Side-chain replacements in a nanobody against a phage integrase from Actinobacillus minor

Target sequence, possibly a single domain of the integrase: MKIKNAKPKAKDYSLFDGYNLHLLIKPNNSKLWKFIYQSPETGKRIKLSLGKYPFKTLTEAREEARNYYKLLSDGICPKTHLE

Starting nanobody: QVQLVESGGGLVQPGGSLRLSCAASGSIVELYDMGWYRQAPGKQRELVAHIYRNGVIYYADSVKGRFTISRDNAKNTVYLQMNSLKPEDTAVYYCNEDGYPEYYYDDDDDGYYDSWGQGTQVTVSS

Predicted starting complex, target first:
């Protein structure tokens, strides 16, 4: 993922980093980490907000996404573990 | 929505100090981040300091060690203590709040908003 080269556009767009981790780039150049998954409980597609780049770094966001991805592999909905 | 009111700007000599305040009112969402930005004439607005809801703080390199951001959640107020001021710190300083949900569904609005204050002038001059 080349976050340093990502520039704002007229509309929202996302960069995908694997393990359901996305970086949402807003037209105002805000960069918001998202973890996006299908709930094992309800079947609905859920987007978790993990924080903002660069304050939350790529390394930190990846660690959180991998933890949530592990919960999914165990059949656990990450939303229920928000603290 | 959320209204932000900055105060505390003024004229100060190099090496002096100022404390900016930003009071937030209105429909404040559960999850939000607050920060200070500044804009000098002819330049783009730049981030100065940012504080997340969970207390994590970021500073721009140009102000590290000189500026301190803090928050009083009971008063919904964020402060910027500016020490060792330099002429390069001269700018209009804006308070900003970004609100967003902890989670949302794919078919829902993302609920993201940003709010800005009117700005307060800081002038550092001999």
């Amino acid at each position: 993922m080349k976050i340093k080269n990502a520039k704002p556009k007229a509309k929202d767009y996302s960069l995908f980093d694997g393990y359901n981790l996305h970086l949402l780039i807003k037209p105002n150049n805000s960069k918001l980490w998202k973890f996006i998954y299908q709930s094992p409980e309800t079947g609905k597609r859920i987007k978790l907000s993990l924080g903002k780049y660069p304050f939350k770094t790529l390394t930190e966001a990846r660690e959180e996404a991998r933890n949530y991805y592990k919960l999914l592999s165990d059949g656990i909905c990450p939303k229920t573990h928000l603290e | 929505q959320v209204q932000l009111v900055e105060s505390g700007g003024g004229l100060v000599q190099p090496g002096g100090s100022l404390r900016l305040s930003c009071a937030a009112s209105g429909s404040i969402v559960e999850l939000y981040d607050m920060g200070w930005y500044r804009q000098a004439p002819g330049k783009q607005r730049e981030l100065v300091a940012h504080i997340y809801r969970n207390g994590v703080i970021y500073y721009a390199d140009s102000v590290k060690g000189r500026f301190t951001i803090s928050r009083d959640n009971a008063k919904n107020t964020v402060y910027l203590q500016m020490n060792s001021l330099k002429p390069e710190d001269t700018a209009v300083y804006y308070c900003n709040e970004d609100g967003y949900p902890e989670y949302y569904y794919d078919d829902d609005d993302d609920g993201y908003y940003d709010s800005w204050g009117q700005g307060t002038q800081v002038t550092v001059s001999s």

The site is a lysine-rich set of strands with neighbouring loops and a helix. The binder's CDR3 runs alongside the target strand from Arg45 to Ser49, pairing backbone to backbone and presenting tyrosines and aspartates. Binder Leu47, His50, Tyr52 and Tyr58 gather around target Phe55. Numbering is sequential along each chain and follows no antibody scheme. All structures and binding effects here are computed, and none is measured.

Trial 1 changes binder isoleucine 28 to aspartate and glutamate 102 to lysine. Ile28, in CDR1, has no lasting target contact, while Glu102, in CDR3, shares a backbone hydrogen bond with target Ser49. Computed binding stays about level, and the parent sequence, the best so far, is kept. Asp28 is also off the interface, and Lys102 retains the bond, which needs no particular side chain.

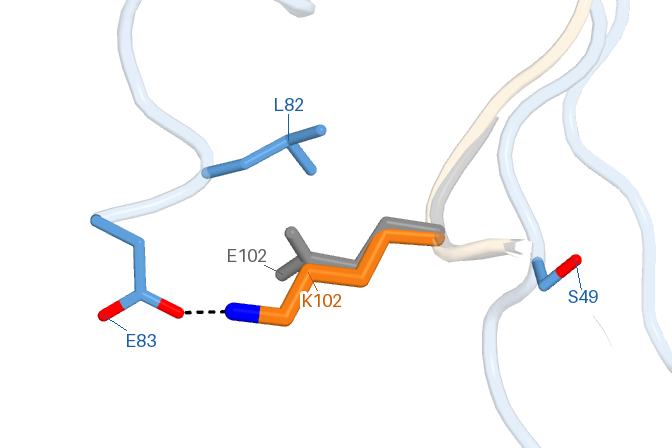
Glutamate 102 to lysine near target Ser49, Leu82 and Glu83, with the old side chain gray, the new one orange and target residues blue. These views use one predicted model apiece and draw its polar contacts as dashes; some don't hold up in repeat predictions, and the text doesn't count them.

Trial 2 changes tyrosine 52 to glycine in CDR2. The tyrosine rests against target Lys52 and Phe55 and hydrogen-bonds to that lysine's backbone. The replacement is predicted to improve binding and enters the parent sequence. Gly52 makes no persistent contact, so the contacts do not explain the gain. Removing the ring may relieve crowding or let the loop relax.

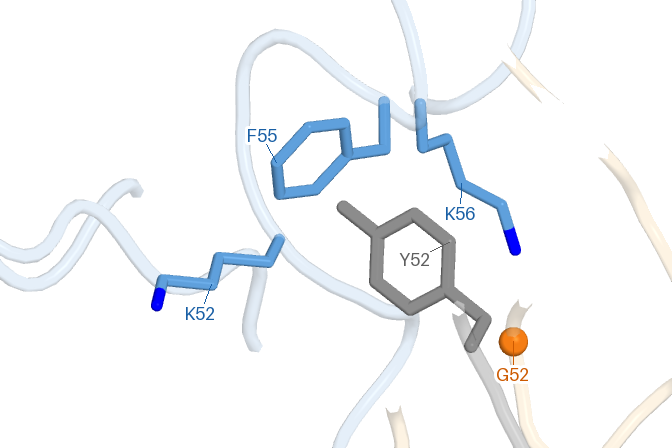
Tyrosine 52 to glycine, with target Lys52, Phe55 and Lys56.

Trial 3 changes tyrosine 104 to aspartate in CDR3, where the ring lies against target Lys34 and Lys47. Computed binding goes down, and Tyr104 stays. Asp104 keeps the backbone bond and some packing with Lys47 and forms a salt bridge to Lys34, but binder Tyr103 loses target Ile46. A broad ring across the lysines' hydrocarbon stems seems worth more than a charge pair.

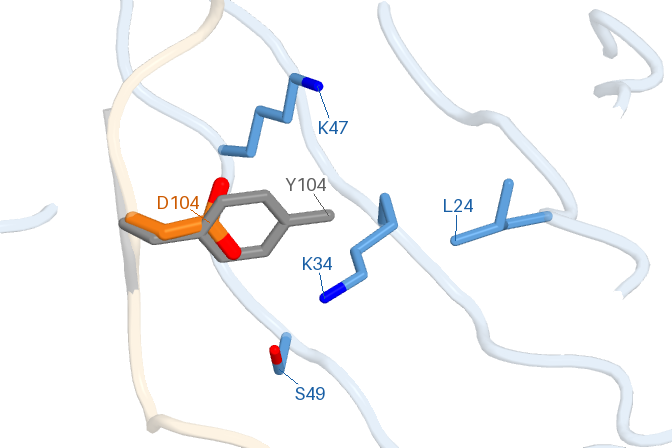
Tyrosine 104 to aspartate, with target Leu24, Lys34, Lys47 and Ser49.

Trial 4 takes glutamate 102 to lysine alone, at the backbone pairing with target Ser49. Predicted binding is essentially unchanged, and the parent sequence stands. The pairing persists, and binder Tyr105 gains a hydrogen bond to target Lys79. Tolerance of a charge reversal suggests that position 102 works mainly through its backbone.

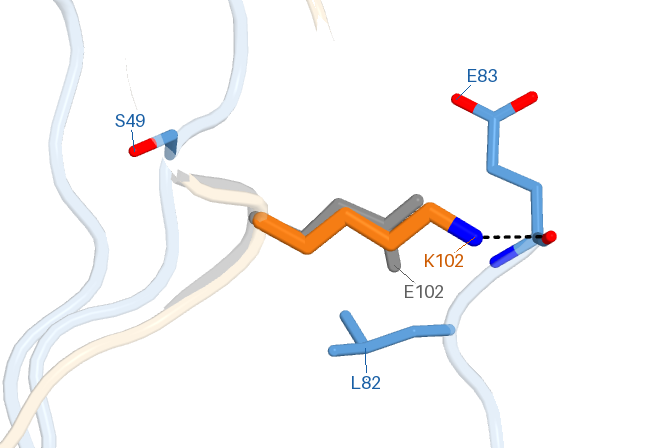
Glutamate 102 to lysine, with target Ser49, Leu82 and Glu83.

Trial 5 combines tyrosine 100 to glycine with tyrosine 105 to aspartate, both in CDR3. The first ring touches target Ser49, the second Lys44 and Ile46. The pair is expected to hurt greatly and is dropped. The variant cannot be placed reliably on the target, so its contacts are unknown. Losing two rings while adding a flexible glycine may unsettle the loop.

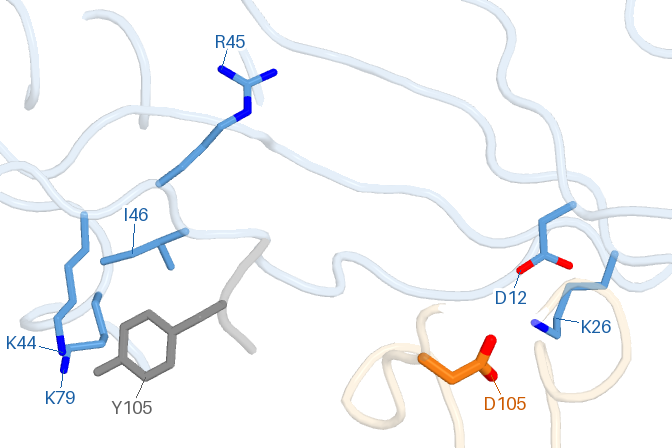
Tyrosine 105 to aspartate, overlaid on the parent's pose, with target Lys44, Arg45, Ile46 and Lys79.

Trial 6 isolates tyrosine 105 to aspartate, removing the ring from target Lys44 and Ile46. This is predicted to impair binding and is not kept. Binder Asp105 and Asp107 both form salt bridges to Lys44, but Ile46 loses contact with binder positions 105 and 103. Covering that hydrophobic residue probably matters more than the added charge pairs. The larger loss in trial 5 suggests that Gly100 added harm there.

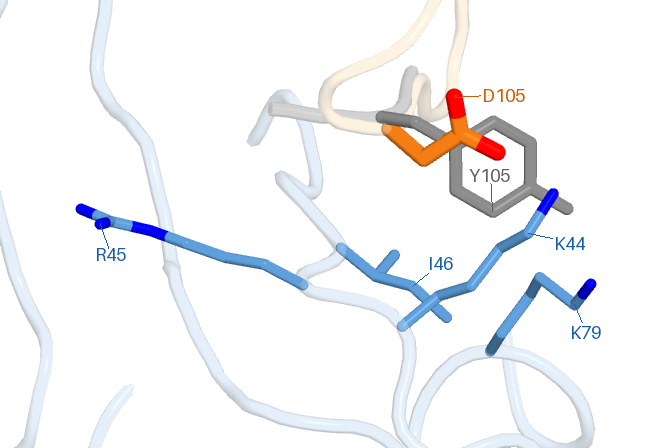
Tyrosine 105 to aspartate, with target Lys44, Arg45, Ile46 and Lys79.

Trial 7 changes aspartate 98 to valine and tyrosine 112 to proline in CDR3. Asp98 forms a salt bridge with target Lys52, while Tyr112 leans on target Lys26 and Leu32 and hydrogen-bonds to Ser30. Computed binding goes down sharply, and neither is retained. No dependable pose emerges. Valine cannot pair with a charge and proline may distort the loop, but their effects cannot be separated.

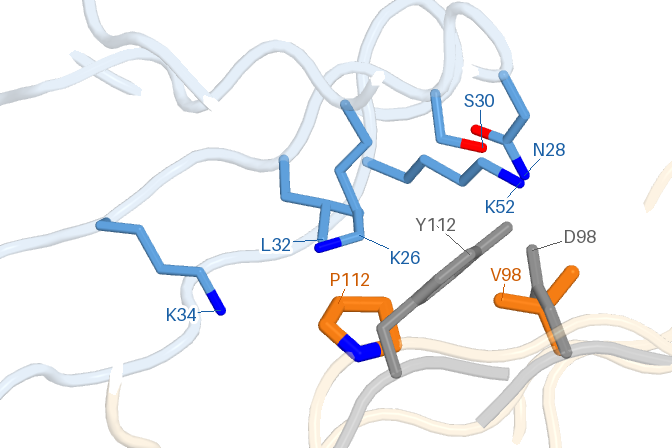
Tyrosine 112 to proline and aspartate 98 to valine, overlaid on the parent's pose, with target Lys26, Ser30, Leu32 and Lys52.

Trial 8 pairs tyrosine 58 to isoleucine with aspartate 106 to tryptophan. Tyr58, in CDR2, touches target Phe55, and Asp106, in CDR3, forms salt bridges with target Arg45 and Lys47. Together the replacements are expected to hurt badly, so the parent sequence holds. Ile58 still reaches Phe55, and Trp106 keeps the packing and the backbone bond to Arg45, but both salt bridges disappear. Their loss is a plausible cause, although Ile58 may contribute.

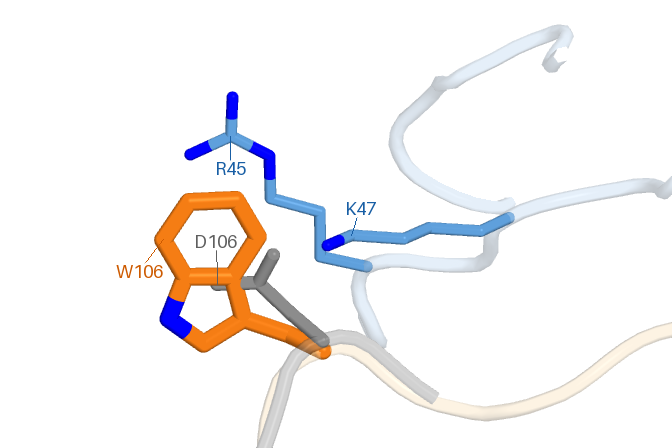
Aspartate 106 to tryptophan, with target Arg45 and Lys47.

Trial 9 joins glutamate 102 to lysine with tyrosine 104 to aspartate. The old residues pair with the backbone of target Ser49 and Lys47, and the ring covers Lys34 and Lys47. The combination is predicted to impair binding severely and is discarded. Both pairings survive, but Asp104 makes no salt bridge to Lys34 this time. Binder Tyr103 loses target Ile46, and binder Asp106 loses its backbone bond to target Arg45, although binder Tyr100 and Tyr112 gain contacts. Lys102, neutral alone, appears costly once the ring at 104 is gone.

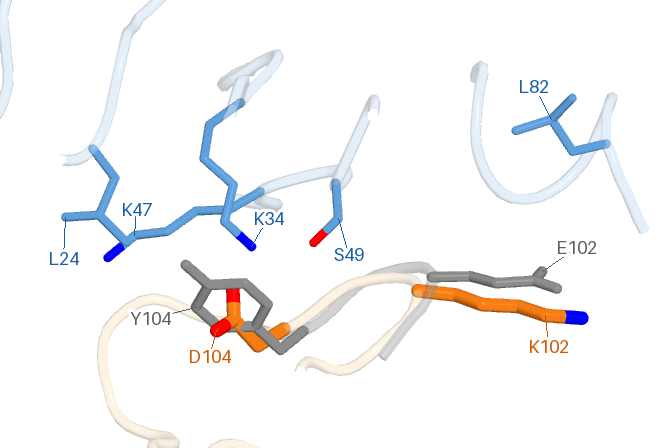
Tyrosine 104 to aspartate and glutamate 102 to lysine, with target Lys34, Lys47, Ser49 and Leu82.

Trial 10 changes tyrosine 32 to histidine and aspartate 98 to serine. Tyr32, in CDR1, has no consistent target contact, while Asp98 lies against target Lys52 in a salt bridge. Computed binding goes up, and both join the parent sequence. His32 remains off the interface, and Ser98 hydrogen-bonds to Lys52. A small neutral partner seems sufficient for this lysine, but the contacts do not reveal which replacement brings the gain.

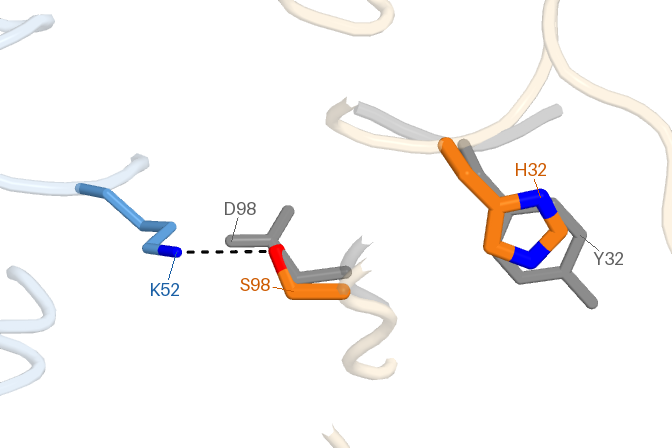
Aspartate 98 to serine and tyrosine 32 to histidine, with target Lys52.

Trial 11 changes glutamate 30 to arginine and glutamate 102 to lysine. Glu30, in CDR1, has no stable target partner, and Glu102 holds the backbone bond to target Ser49. The pair is expected to hurt and is left behind. The contacts are unchanged and offer no explanation. Two acid-to-base swaps may weaken the longer-range attraction to this positively charged site.

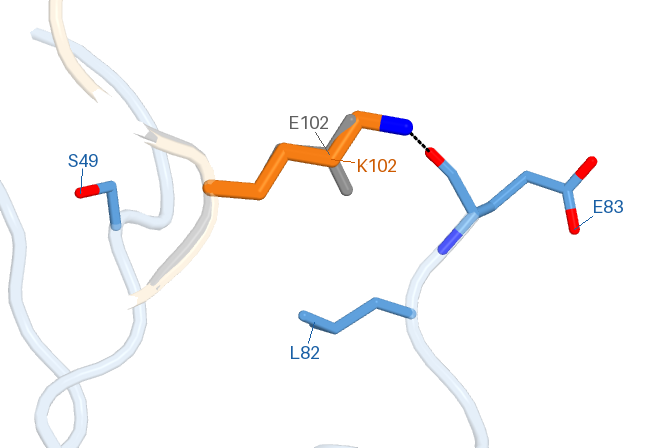
Glutamate 102 to lysine, with target Ser49, Leu82 and Glu83.

Trial 12 changes tyrosine 105 to leucine. The tyrosine now hydrogen-bonds to target Lys79 as well as touching Lys44 and Ile46. Computed binding goes down, so Tyr105 remains. Leu105 reaches only Lys44. Since neither leucine nor aspartate matches it, tyrosine's reach and hydroxyl probably matter beyond simple hydrophobicity.

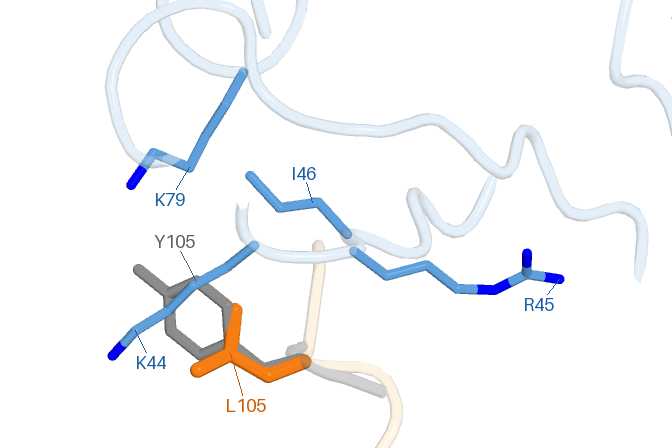
Tyrosine 105 to leucine, with target Lys44, Arg45, Ile46 and Lys79.

Trial 13 changes tyrosine 104 to lysine and aspartate 106 to tyrosine. The old ring lies on target Lys34 and Lys47, and the acid bridges Arg45 and Lys47. These replacements are predicted to impair binding heavily and are not adopted. The model settles on no trustworthy arrangement. Adding a positive charge among basic residues while removing their acidic partner is a likely reason.

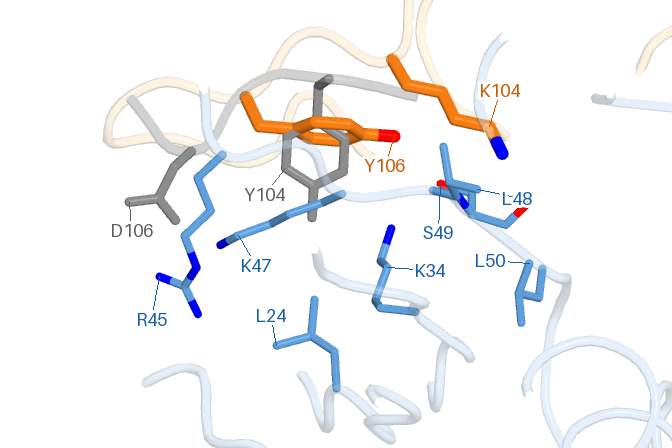
Aspartate 106 to tyrosine and tyrosine 104 to lysine, overlaid on the parent's pose, with target Lys34, Arg45 and Lys47.

Trial 14 changes tyrosine 103 to asparagine. This CDR3 ring sits among target Ile46, Leu48, Lys79 and Leu82. Computed binding goes down steeply, and the tyrosine is kept. With this single replacement, the binder's placement becomes uncertain. A short polar amide presumably cannot fill the largely hydrophobic patch.

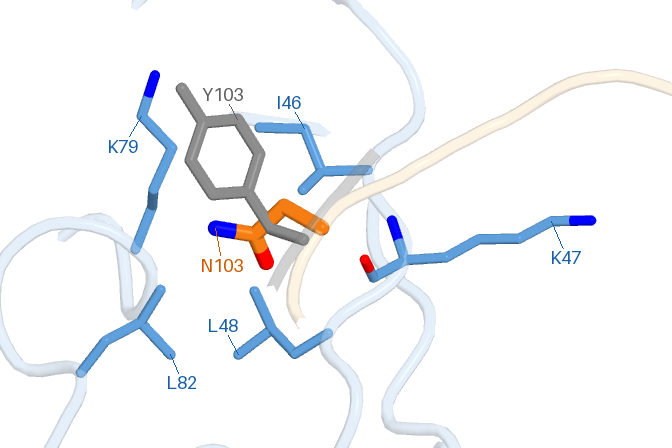
Tyrosine 103 to asparagine, overlaid on the parent's pose, with target Ile46, Leu48, Lys79 and Leu82.

Trial 15 changes histidine 50 to isoleucine and tyrosine 58 to isoleucine in CDR2. Both rings meet target Phe55, and Tyr58 also meets Pro54. The pair is expected to hurt substantially and is set aside. The isoleucines touch the same residues, so the contacts alone do not explain the loss. Flat rings may fit Phe55 better than branched chains. Ile58 also features in trial 8, but neither trial isolates it.

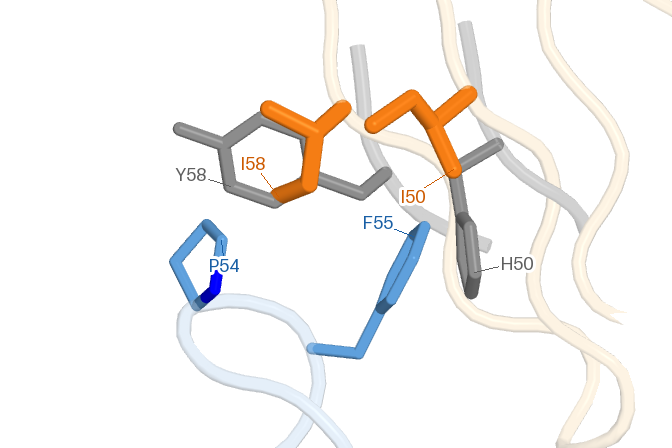
Tyrosine 58 to isoleucine and histidine 50 to isoleucine, with target Pro54 and Phe55.

Trial 16 changes aspartate 33 to serine and tyrosine 100 to valine. Asp33, in CDR1, only grazes target Lys52, whereas Tyr100 rests on Ser49 and Lys52. Computed binding goes far down, leaving the parent sequence in place. The predicted complex is too uncertain to assign contacts. As in trial 5, losing the ring at 100 may be costly, though the lost negative charge could also matter.

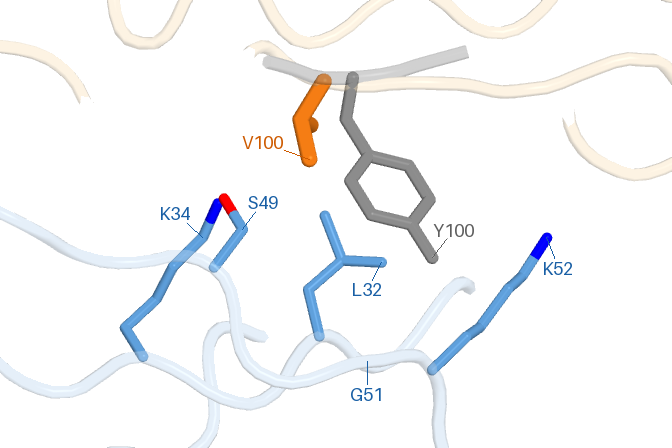
Tyrosine 100 to valine, with target Leu32, Lys34, Ser49, Gly51 and Lys52.

The best design overall comes from trial 10 and carries tyrosine 32 to histidine, tyrosine 52 to glycine and aspartate 98 to serine. It is predicted to bind far better than the start, with moderate confidence in the modelled interface.

Final nanobody: QVQLVESGGGLVQPGGSLRLSCAASGSIVELHDMGWYRQAPGKQRELVAHIGRNGVIYYADSVKGRFTISRDNAKNTVYLQMNSLKPEDTAVYYCNESGYPEYYYDDDDDGYYDSWGQGTQVTVSS

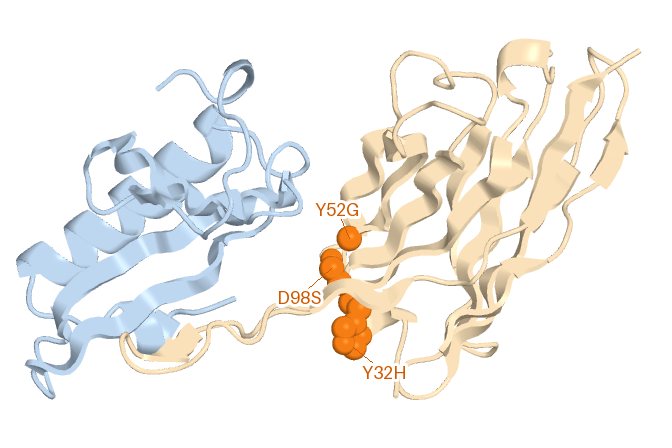
The whole final complex, with the target pale blue, the binder pale orange and side chains that differ from the start as orange spheres.

Against this target, the predictions favor a CDR3 that pairs with the backbone from Arg45 to Ser49 and covers the nearby surface with aromatic rings. Single replacements give the clearest support to binder Tyr103 on the hydrophobic patch, Tyr104 across target Lys34 and Lys47, and Tyr105 over target Lys44 and Ile46. Paired replacements point, less firmly, to keeping an acid at binder position 106, tyrosines at 100 and 112, and rings at 50 and 58 around target Phe55. Glycine is preferred to tyrosine at binder position 52, and serine at 98 is favored together with histidine at 32.

The predictions argue against trading the rings at 104 and 105 for acids, even where a new salt bridge forms. They also discourage accumulating positive charge on the binder: lysine at 102 is tolerated alone, but is expected to hurt in combination with arginine at 30.